The target was the thiamine biosynthesis protein ThiS from Mycobacteriales.

Target sequence: MNLTVNDQPVSTDTTTLAGLLEETLGSLPDAGVAVAVDGDVVPRSHWERELTEGLTIDILTAVQGG

Starting antibody Fv, numbered sequentially along each chain: VH: EVQLVQSGAEVKKPGSSVKVSCKASGGIFSFQYISWVRQAPGQGLEWMGVIAPVFGITNYAQKFQGRVTITADESTSTAYMELSSLRSEDTAVYYCARGRDYGYAFESWGQGTLVTVSS VL: NFMLTQPHSVSESPGKTVTISCTRSSGSIGSNNVQWYQQRPGSAPTTVIYENNKRPSGVPDRFSGSIDSSSNSASLTISGLKTEDEADYYCQSLDSSTDYAVFGGGTKLTVL

Predicted structure:
Amino acid sequence: MNLTVNDQPVSTDTTTLAGLLEETLGSLPDAGVAVAVDGDVVPRSHWERELTEGLTIDILTAVQGG
Amino acid sequence: EVQLVQSGAEVKKPGSSVKVSCKASGGIFSFQYISWVRQAPGQGLEWMGVIAPVFGITNYAQKFQGRVTITADESTSTAYMELSSLRSEDTAVYYCARGRDYGYAFESWGQGTLVTVSS
Amino acid sequence: NFMLTQPHSVSESPGKTVTISCTRSSGSIGSNNVQWYQQRPGSAPTTVIYENNKRPSGVPDRFSGSIDSSSNSASLTISGLKTEDEADYYCQSLDSSTDYAVFGGGTKLTVL
């Protein structure tokens, strides 16, 4: 599946937004992560949503890489 | 891609306050880390503080704690920096700068706002 | 917290290579990414290096950044020096203990 994540092309085998976030961040912290899909902020309760081809994903963290 | 446009130059008296605006275009505004950085005439760059609206985070350099307030208005995609109890040594060009993460790798800079404090 | 120390000025001839150093006073230079900003007289800064050695789109490849753990420093290297490179240059990093951005004191580059 081919997506755009933080303005970079990404190829991933993950199928849910939560899976992509965990792959990208290495873990899913309890707080300090925000995500938008095609410009719309997605609350944590909706991170189980399925990914589709060509989505634009923006991920912001409150802690630098770590 | 994100562009930052600041309000115009200001002349202020000692003891007053100044509020400088920084309008962001492009990107998702609440996902911006907007810092304020000042530069006194002939001097270097000095970081003042940051806002990250989506997280409700502000952080201020100790030197400015108690005098600076950084806010954001999502409806206008605008960040503000207010500096109170102005003194002559606060005369500087004030920049806003945008980064994508907490590491403050500034990707875009505003054009700067000259604030002159004189009696 | 820590300081970033830069030479006050450097100079070199057109076509030559110059290196501007940025030395961290305490803790490791490698603990946080280093950025470099160019500021021409009367202008806002622009980013020429981010994340130690990456160039934003539009920055010529004659600009490069590096980290040296043995001297606890970062370096900005400008090869094929042009008169338009004459500017002030600032390094910057994060202080993880305070989450403050820390700037170096700046270096005036003269091309003569």

All structures and binding outcomes described here were computed, not measured.

## Trial 1: CDR-L1

With the light-chain substitution N32S, the binder was predicted to bind about as well as before. Light-chain Asn32 had only grazed target Gln64, and the shorter serine made no lasting contact, so that touch probably contributed little. The starting design remained the parent sequence, the best so far and the basis for the next trial.

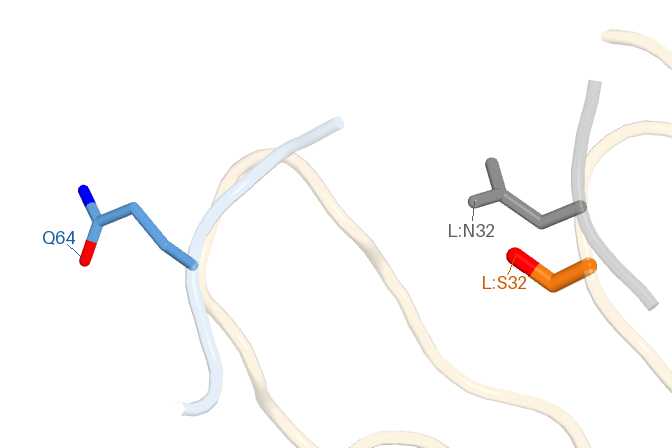
Light-chain N32S near target Gln64, with the old side chain gray, the new one orange and the target blue. The close-ups each come from a single predicted structure, whose polar contacts are dashed; the text follows the consensus of the predictions, so the two can differ.

## Trial 2: CDR-H1

Predicted binding after heavy-chain Y33G was far weaker. The tyrosine had rested against target Leu60 and hydrogen-bonded to the backbone of target Thr61. Glycine has no side chain to do either job and also makes a loop more flexible. The variant could not be placed reliably on the target and was dropped.

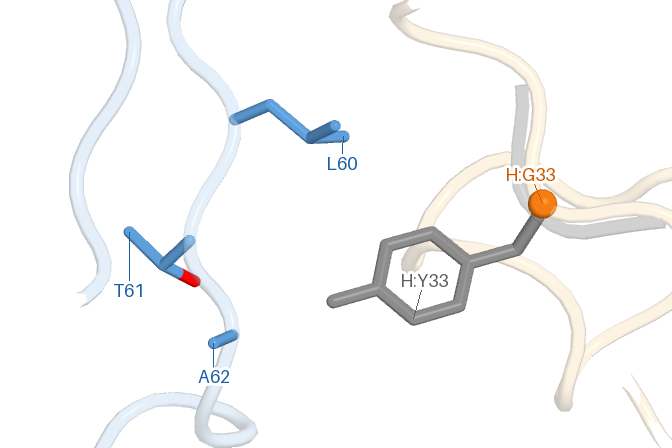
Heavy-chain Y33G overlaid on the parent's pose, with target Leu60, Thr61 and Ala62.

## Trial 3: CDR-H2 and CDR-H3

Bearing heavy-chain F55R/R100F, the binder was predicted to bind far less strongly. Heavy-chain Phe55 had covered a largely nonpolar target patch (Gly32 to Ala34 and Leu60 to Ala62), while heavy-chain Arg100 had formed salt bridges with target Asp7 and Asp58. The exchange offered a charge to a greasy surface and a greasy ring to an acidic one. Either mismatch could explain why no dependable complex emerged, and the parent sequence stood.

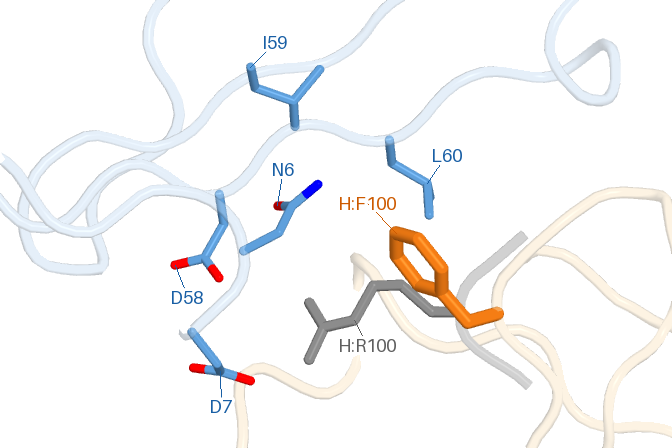
Heavy-chain R100F overlaid on the parent's pose, with target Asn6, Asp7 and Asp58.

## Trial 4: CDR-H1 and CDR-H2

Given heavy-chain S30H/Y33L/V54I/F55Y, the binder was expected to bind far worse. Its position became uncertain, leaving only the old contacts to reason from. Leucine could not replace the tyrosine's hydrogen bond to target Thr61, and the three larger side chains may have crowded target Ala34 and Leu60. No single substitution could be blamed, and none was kept.

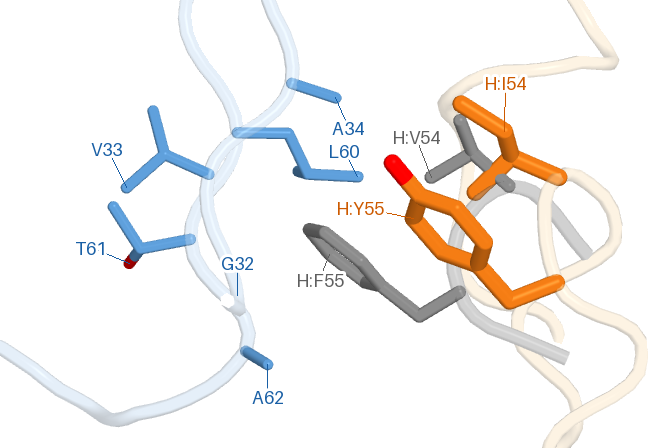
Heavy-chain V54I/F55Y overlaid on the parent's pose, with target Ala34, Leu60 and Ala62.

## Trial 5: CDR-H1

Predicted binding after heavy-chain I28N/I34L was stronger. Heavy-chain Ile28 had leaned on target Gly39 and Asp58, whereas asparagine only brushed these and target Ala36. Heavy-chain position 34 made no stable target contact before or after. A polar amide may be a better neighbour for an aspartate, but the contacts did not establish the cause. Both substitutions entered the parent sequence.

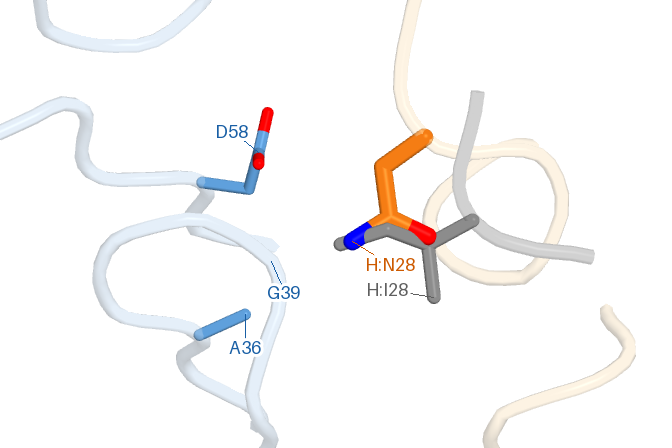
Heavy-chain I28N with target Ala36, Gly39 and Asp58.

## Trial 6: CDR-H2 and CDR-H3

Bearing heavy-chain F55Y/Y102D, the binder was predicted to bind far less strongly. Heavy-chain Tyr102 had lain along target Ala62, Val63 and Gln64, a surface that a short, charged aspartate would cover poorly. F55Y added a hydroxyl, which is costly to bury without a hydrogen-bond partner. With no reliable placement, both explanations stayed tentative, and the pair was discarded.

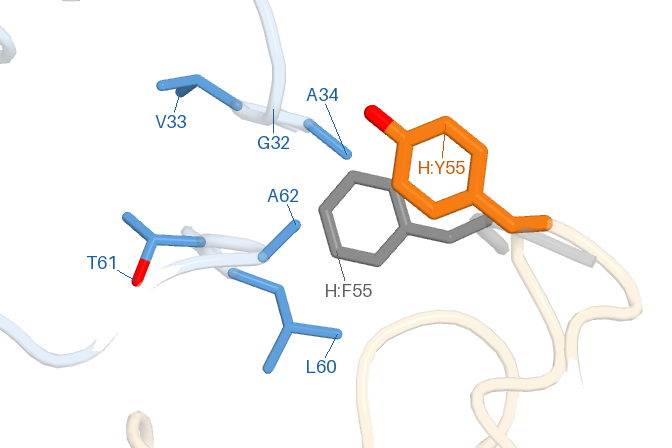
Heavy-chain F55Y overlaid on the parent's pose, with target Gly32, Ala34 and Leu60.

## Trial 7: CDR-H1 and CDR-H2

Given heavy-chain S30Y/F31Y/Y33H/F55Y, the binder was expected to bind far worse. Heavy-chain Phe31 had nestled among target Ala34 to Ala36, Val41 and Asp58 to Leu60. Both central phenylalanines now carried hydroxyls that may have suited these mostly nonpolar sites poorly, and histidine may have been too short to reach target Thr61. No convincing complex was found, so the parent sequence stayed.

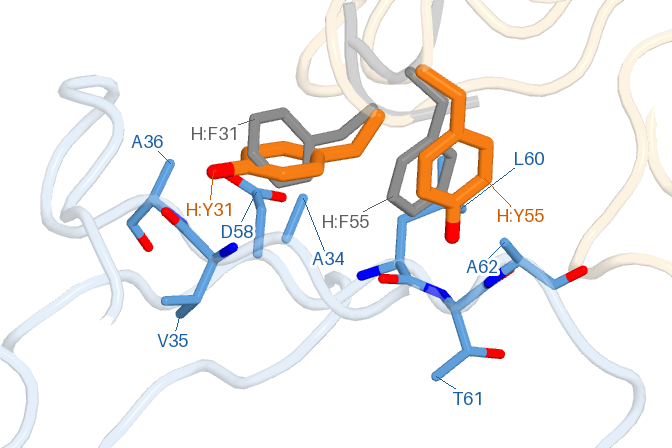
Heavy-chain F31Y/F55Y overlaid on the parent's pose, with target Ala34, Ala36 and Leu60.

## Trial 8: CDR-H3

Predicted binding after heavy-chain D101Q was stronger. Neither side chain touched the target consistently, although heavy-chain Asn28 now settled against target Asp58. The benefit was probably indirect: removing a negative charge may have eased the approach to the target's aspartates, or altered the loop's shape. D101Q joined the parent sequence.

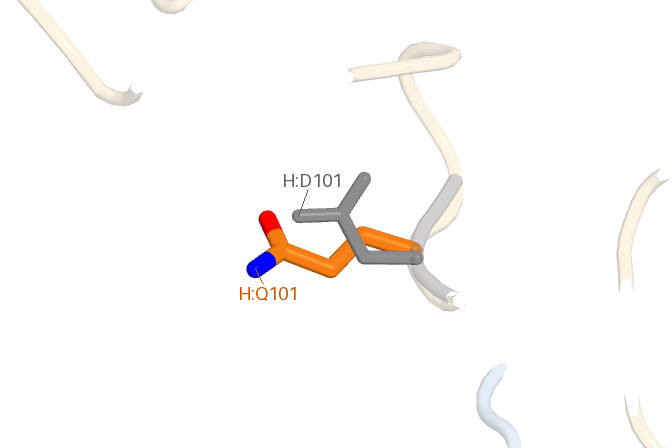
Heavy-chain D101Q, with no target residue close enough to draw.

## Trial 9: CDR-H1 and CDR-L1

Bearing heavy-chain Q32L/Y33F and light-chain N32G/N33S, the binder was predicted to bind far less strongly. The new phenylalanine lay against target Leu60, Thr61 and Ala62, but lacked the hydroxyl that had bonded to the Thr61 backbone. That loss was a plausible cause, though not the only candidate. Faint light-chain contacts with target Gln64 also vanished, and heavy-chain Asn28 and Tyr102 stopped packing against target Asp58 and Val63, respectively. Nothing was carried forward.

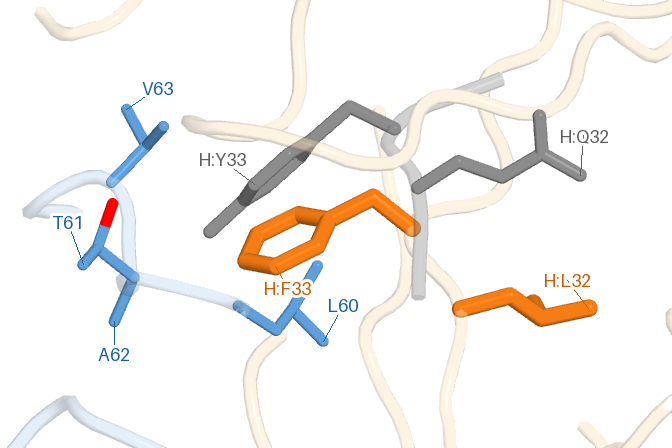
Heavy-chain Q32L/Y33F with target Leu60 to Val63.

## Trial 10: CDR-H1

Given heavy-chain Y33M, the binder was expected to bind far worse. Methionine preserved the contact with target Leu60 but not the hydrogen bond to target Thr61, and heavy-chain Asn28 loosened from target Asp58. This lone substitution suggested that hydrophobic bulk was not enough at this position. The parent sequence kept its tyrosine.

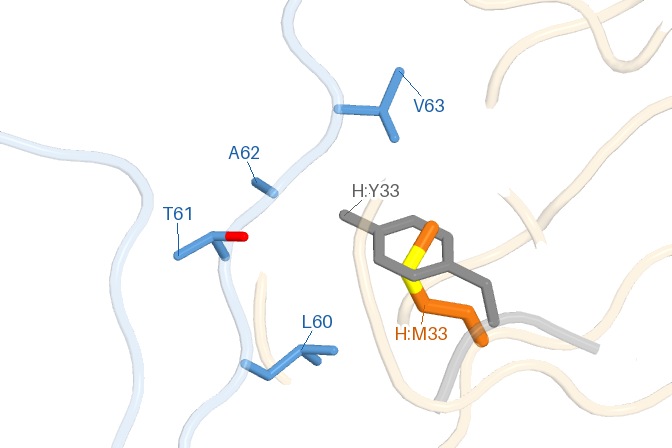
Heavy-chain Y33M with target Leu60 to Val63.

## Trial 11: The heavy-chain CDRs

Predicted binding after heavy-chain F31L/Y33D/F55L/Y102D was far weaker. Four aromatic rings that had spanned the target's strands and adjoining loop gave way to smaller leucines and charged aspartates. Probably too little packing surface remained, as the variant had no well-defined position on the target. It was set aside.

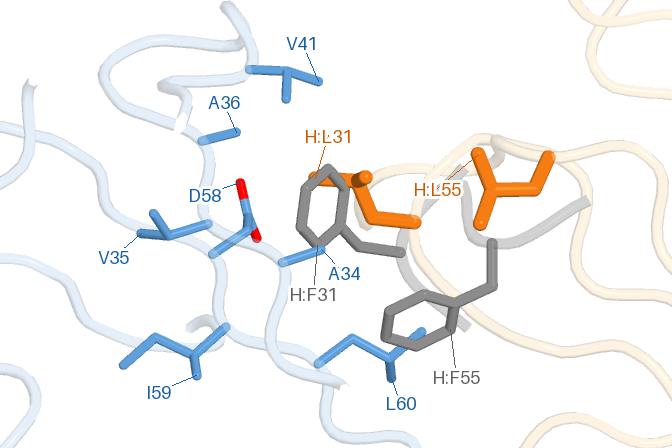
Heavy-chain F31L/F55L overlaid on the parent's pose, with target Ala34, Val41 and Leu60.

## Trial 12: CDR-H1 and CDR-H3

Bearing heavy-chain F31I/Q32T/R100S/Y102M, the binder was predicted to bind far less strongly. Isoleucine covered only part of the phenylalanine's site, missing target Val41, Asp58 and Ile59. Serine lost the arginine's hydrogen bond to target Asn6 and salt bridge to target Asp7, while methionine met target Thr61 instead of Ala62 to Gln64. A new hydrogen bond from heavy-chain Asn28 to the target Gly39 backbone apparently could not compensate, and the parent sequence stood.

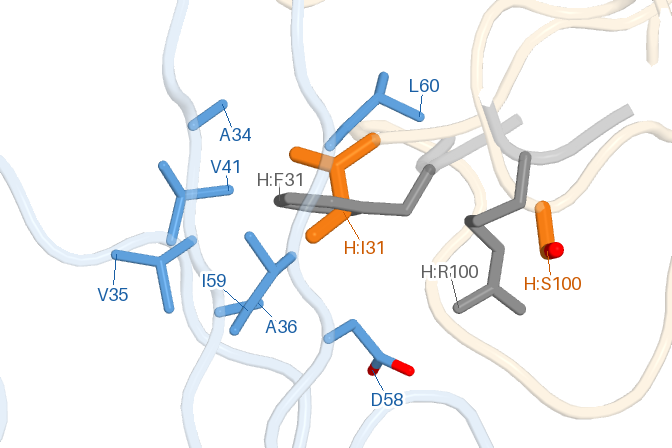
Heavy-chain F31I/R100S with target Ala34, Val41, Asp58 and Leu60.

## Trial 13: CDR-H3 and CDR-L3

Given heavy-chain A105P and light-chain D99G, the binder was expected to bind worse. Neither position had a persistent target contact before or after, yet heavy-chain Tyr102 lost its packing against target Gln64. Proline restricts a backbone and glycine frees it, so either might have shifted the loops. Neither was retained.

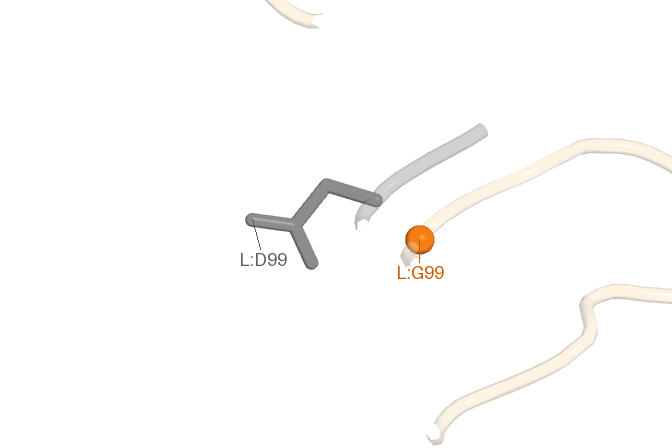
Light-chain D99G, with no target residue close enough to draw.

## Trial 14: CDR-H1 and CDR-H2

Predicted binding after heavy-chain Y33R/T58I was weaker. Arginine kept the hydrogen bond to the target Thr61 backbone, perhaps explaining why the decline was milder than with earlier replacements of this tyrosine. However, it did not rest on target Leu60, and heavy-chain Tyr102 slipped from target Val63 and Gln64. Heavy-chain position 58 stayed out of the interface. The parent sequence was unchanged.

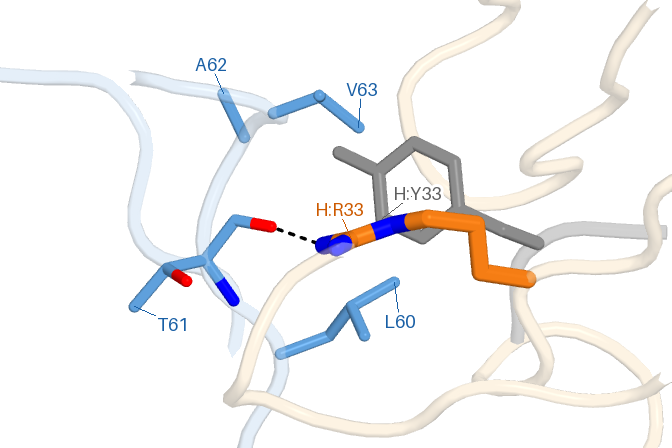
Heavy-chain Y33R with target Leu60 to Val63.

## Trial 15: CDR-H3

Bearing heavy-chain R100H, the binder was predicted to bind less strongly. Histidine sat against target Asn6 and Leu60 but lost the hydrogen bond to Asn6 and the salt bridge to target Asp7, probably because it is shorter than arginine and mostly uncharged. Heavy-chain Val2 gained a contact with that aspartate, which seemed a poor exchange. Arginine stayed.

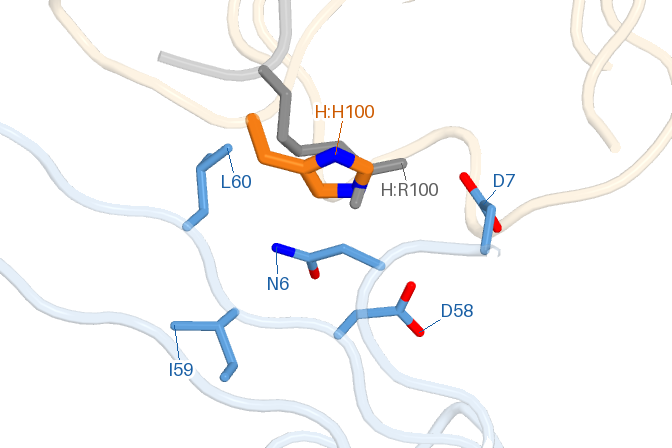
Heavy-chain R100H with target Asn6, Asp7, Asp58 and Leu60.

## Trial 16: CDR-H1 and CDR-H3

Given heavy-chain Q32F/G99V, the binder was expected to bind worse. The glutamine had skimmed target Leu60, but neither new side chain engaged the target. Heavy-chain Asn28 and Tyr102 also lost their packing against target Asp58 and Gln64, respectively, suggesting that the added bulk disturbed the loops. The pair was dropped.

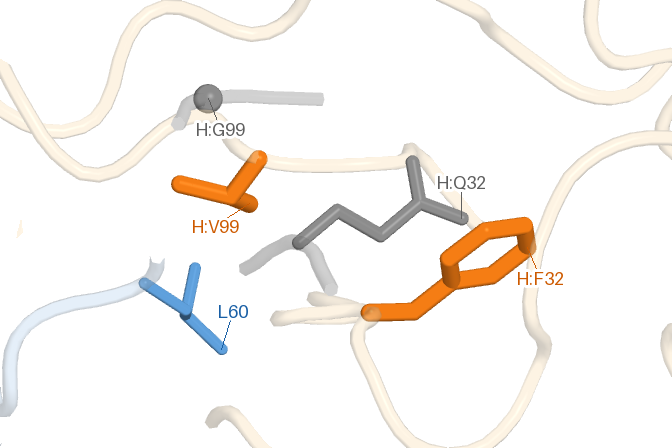
Heavy-chain Q32F/G99V with target Leu60.

## Trial 17: CDR-H2

Predicted binding after heavy-chain F55I was far weaker. The phenylalanine had bridged the target segments around Ala34 and Leu60, and without it the binder could not be positioned with confidence. Since isoleucine is also hydrophobic, the ring's size and flat shape were probably what mattered. The parent sequence kept its phenylalanine.

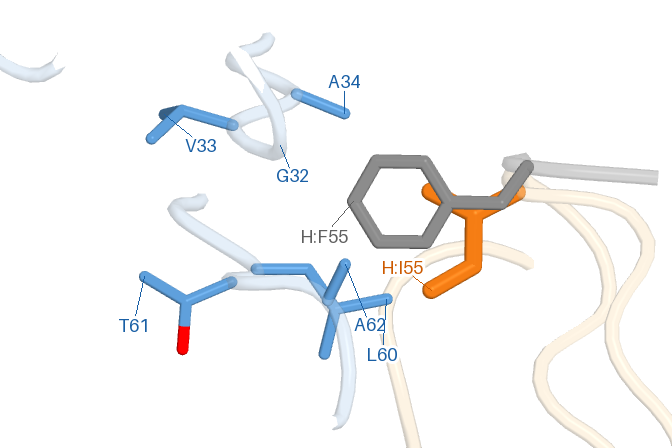
Heavy-chain F55I with target Gly32 to Ala34 and Leu60 to Ala62.

## Trial 18: CDR-H1 and CDR-H3

Bearing heavy-chain Q32Y/Y33R/Q101N/Y102K, the binder was predicted to bind more strongly. Heavy-chain Tyr32 hydrogen-bonded to target Asp7, which phenylalanine at that position had not done. Heavy-chain Arg33 maintained both the contact with target Leu60 and the bond to the target Thr61 backbone, and added packing and a hydrogen bond with target Gln64. Heavy-chain Asn101 grazed the same glutamine, while heavy-chain Lys102 reached target Gly65 and Gly66 instead of Ala62 to Gln64.

Y33R had been part of a losing pair in trial 14, so its value may have depended on its neighbours. No substitution could be credited alone, and all four were kept.

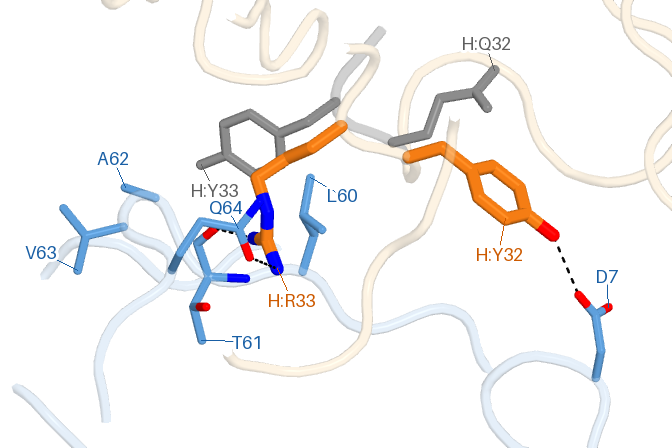
Heavy-chain Q32Y/Y33R with target Asp7, Leu60, Thr61 and Gln64.

## The resulting design

The best design came from trial 18 and differed from the start by heavy-chain I28N/Q32Y/Y33R/I34L/D101N/Y102K. It was predicted to bind far better than the starting design, although confidence in its modelled interface was only moderate.

Final sequence: VH: EVQLVQSGAEVKKPGSSVKVSCKASGGNFSFYRLSWVRQAPGQGLEWMGVIAPVFGITNYAQKFQGRVTITADESTSTAYMELSSLRSEDTAVYYCARGRNKGYAFESWGQGTLVTVSS VL: NFMLTQPHSVSESPGKTVTISCTRSSGSIGSNNVQWYQQRPGSAPTTVIYENNKRPSGVPDRFSGSIDSSSNSASLTISGLKTEDEADYYCQSLDSSTDYAVFGGGTKLTVL

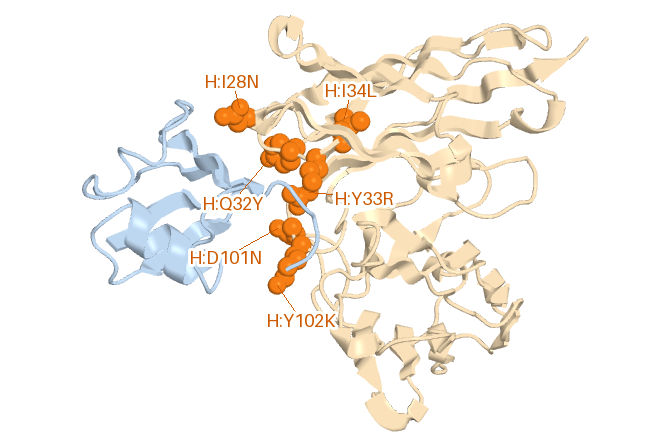
The final complex, with the target pale blue, the binder pale orange and side chains that differ from the start as orange spheres.

The predictions favored phenylalanines at heavy-chain positions 31 and 55, covering the target's nonpolar strand surface around Ala34 and Leu60. The evidence was firmer for position 55, since position 31 was never changed alone. Heavy-chain position 33 did best with a long hydrogen-bond donor that reached the target Thr61 backbone while resting on Leu60: tyrosine or, with suitable neighbours, arginine. Heavy-chain position 100 favored arginine, whose reach and positive charge suited target Asn6, Asp7 and Asp58.

Around this core, the favored design was polar. Heavy-chain position 101 preferred a neutral amide to aspartate, and heavy-chain Tyr32 offered a hydroxyl to target Asp7. The target's tail, Val63 to Gly66, was held by heavy-chain Arg33, Lys102 and Tyr104 together with light-chain Leu94 and Asp99.

The predictions argued against shrinking the two central phenylalanines or making them polar, giving up the backbone hydrogen bond to target Thr61, and removing the positive charge facing target Asp7. More tentatively, they disfavored aspartate at heavy-chain position 102 and changes involving glycine or proline in the supporting loops.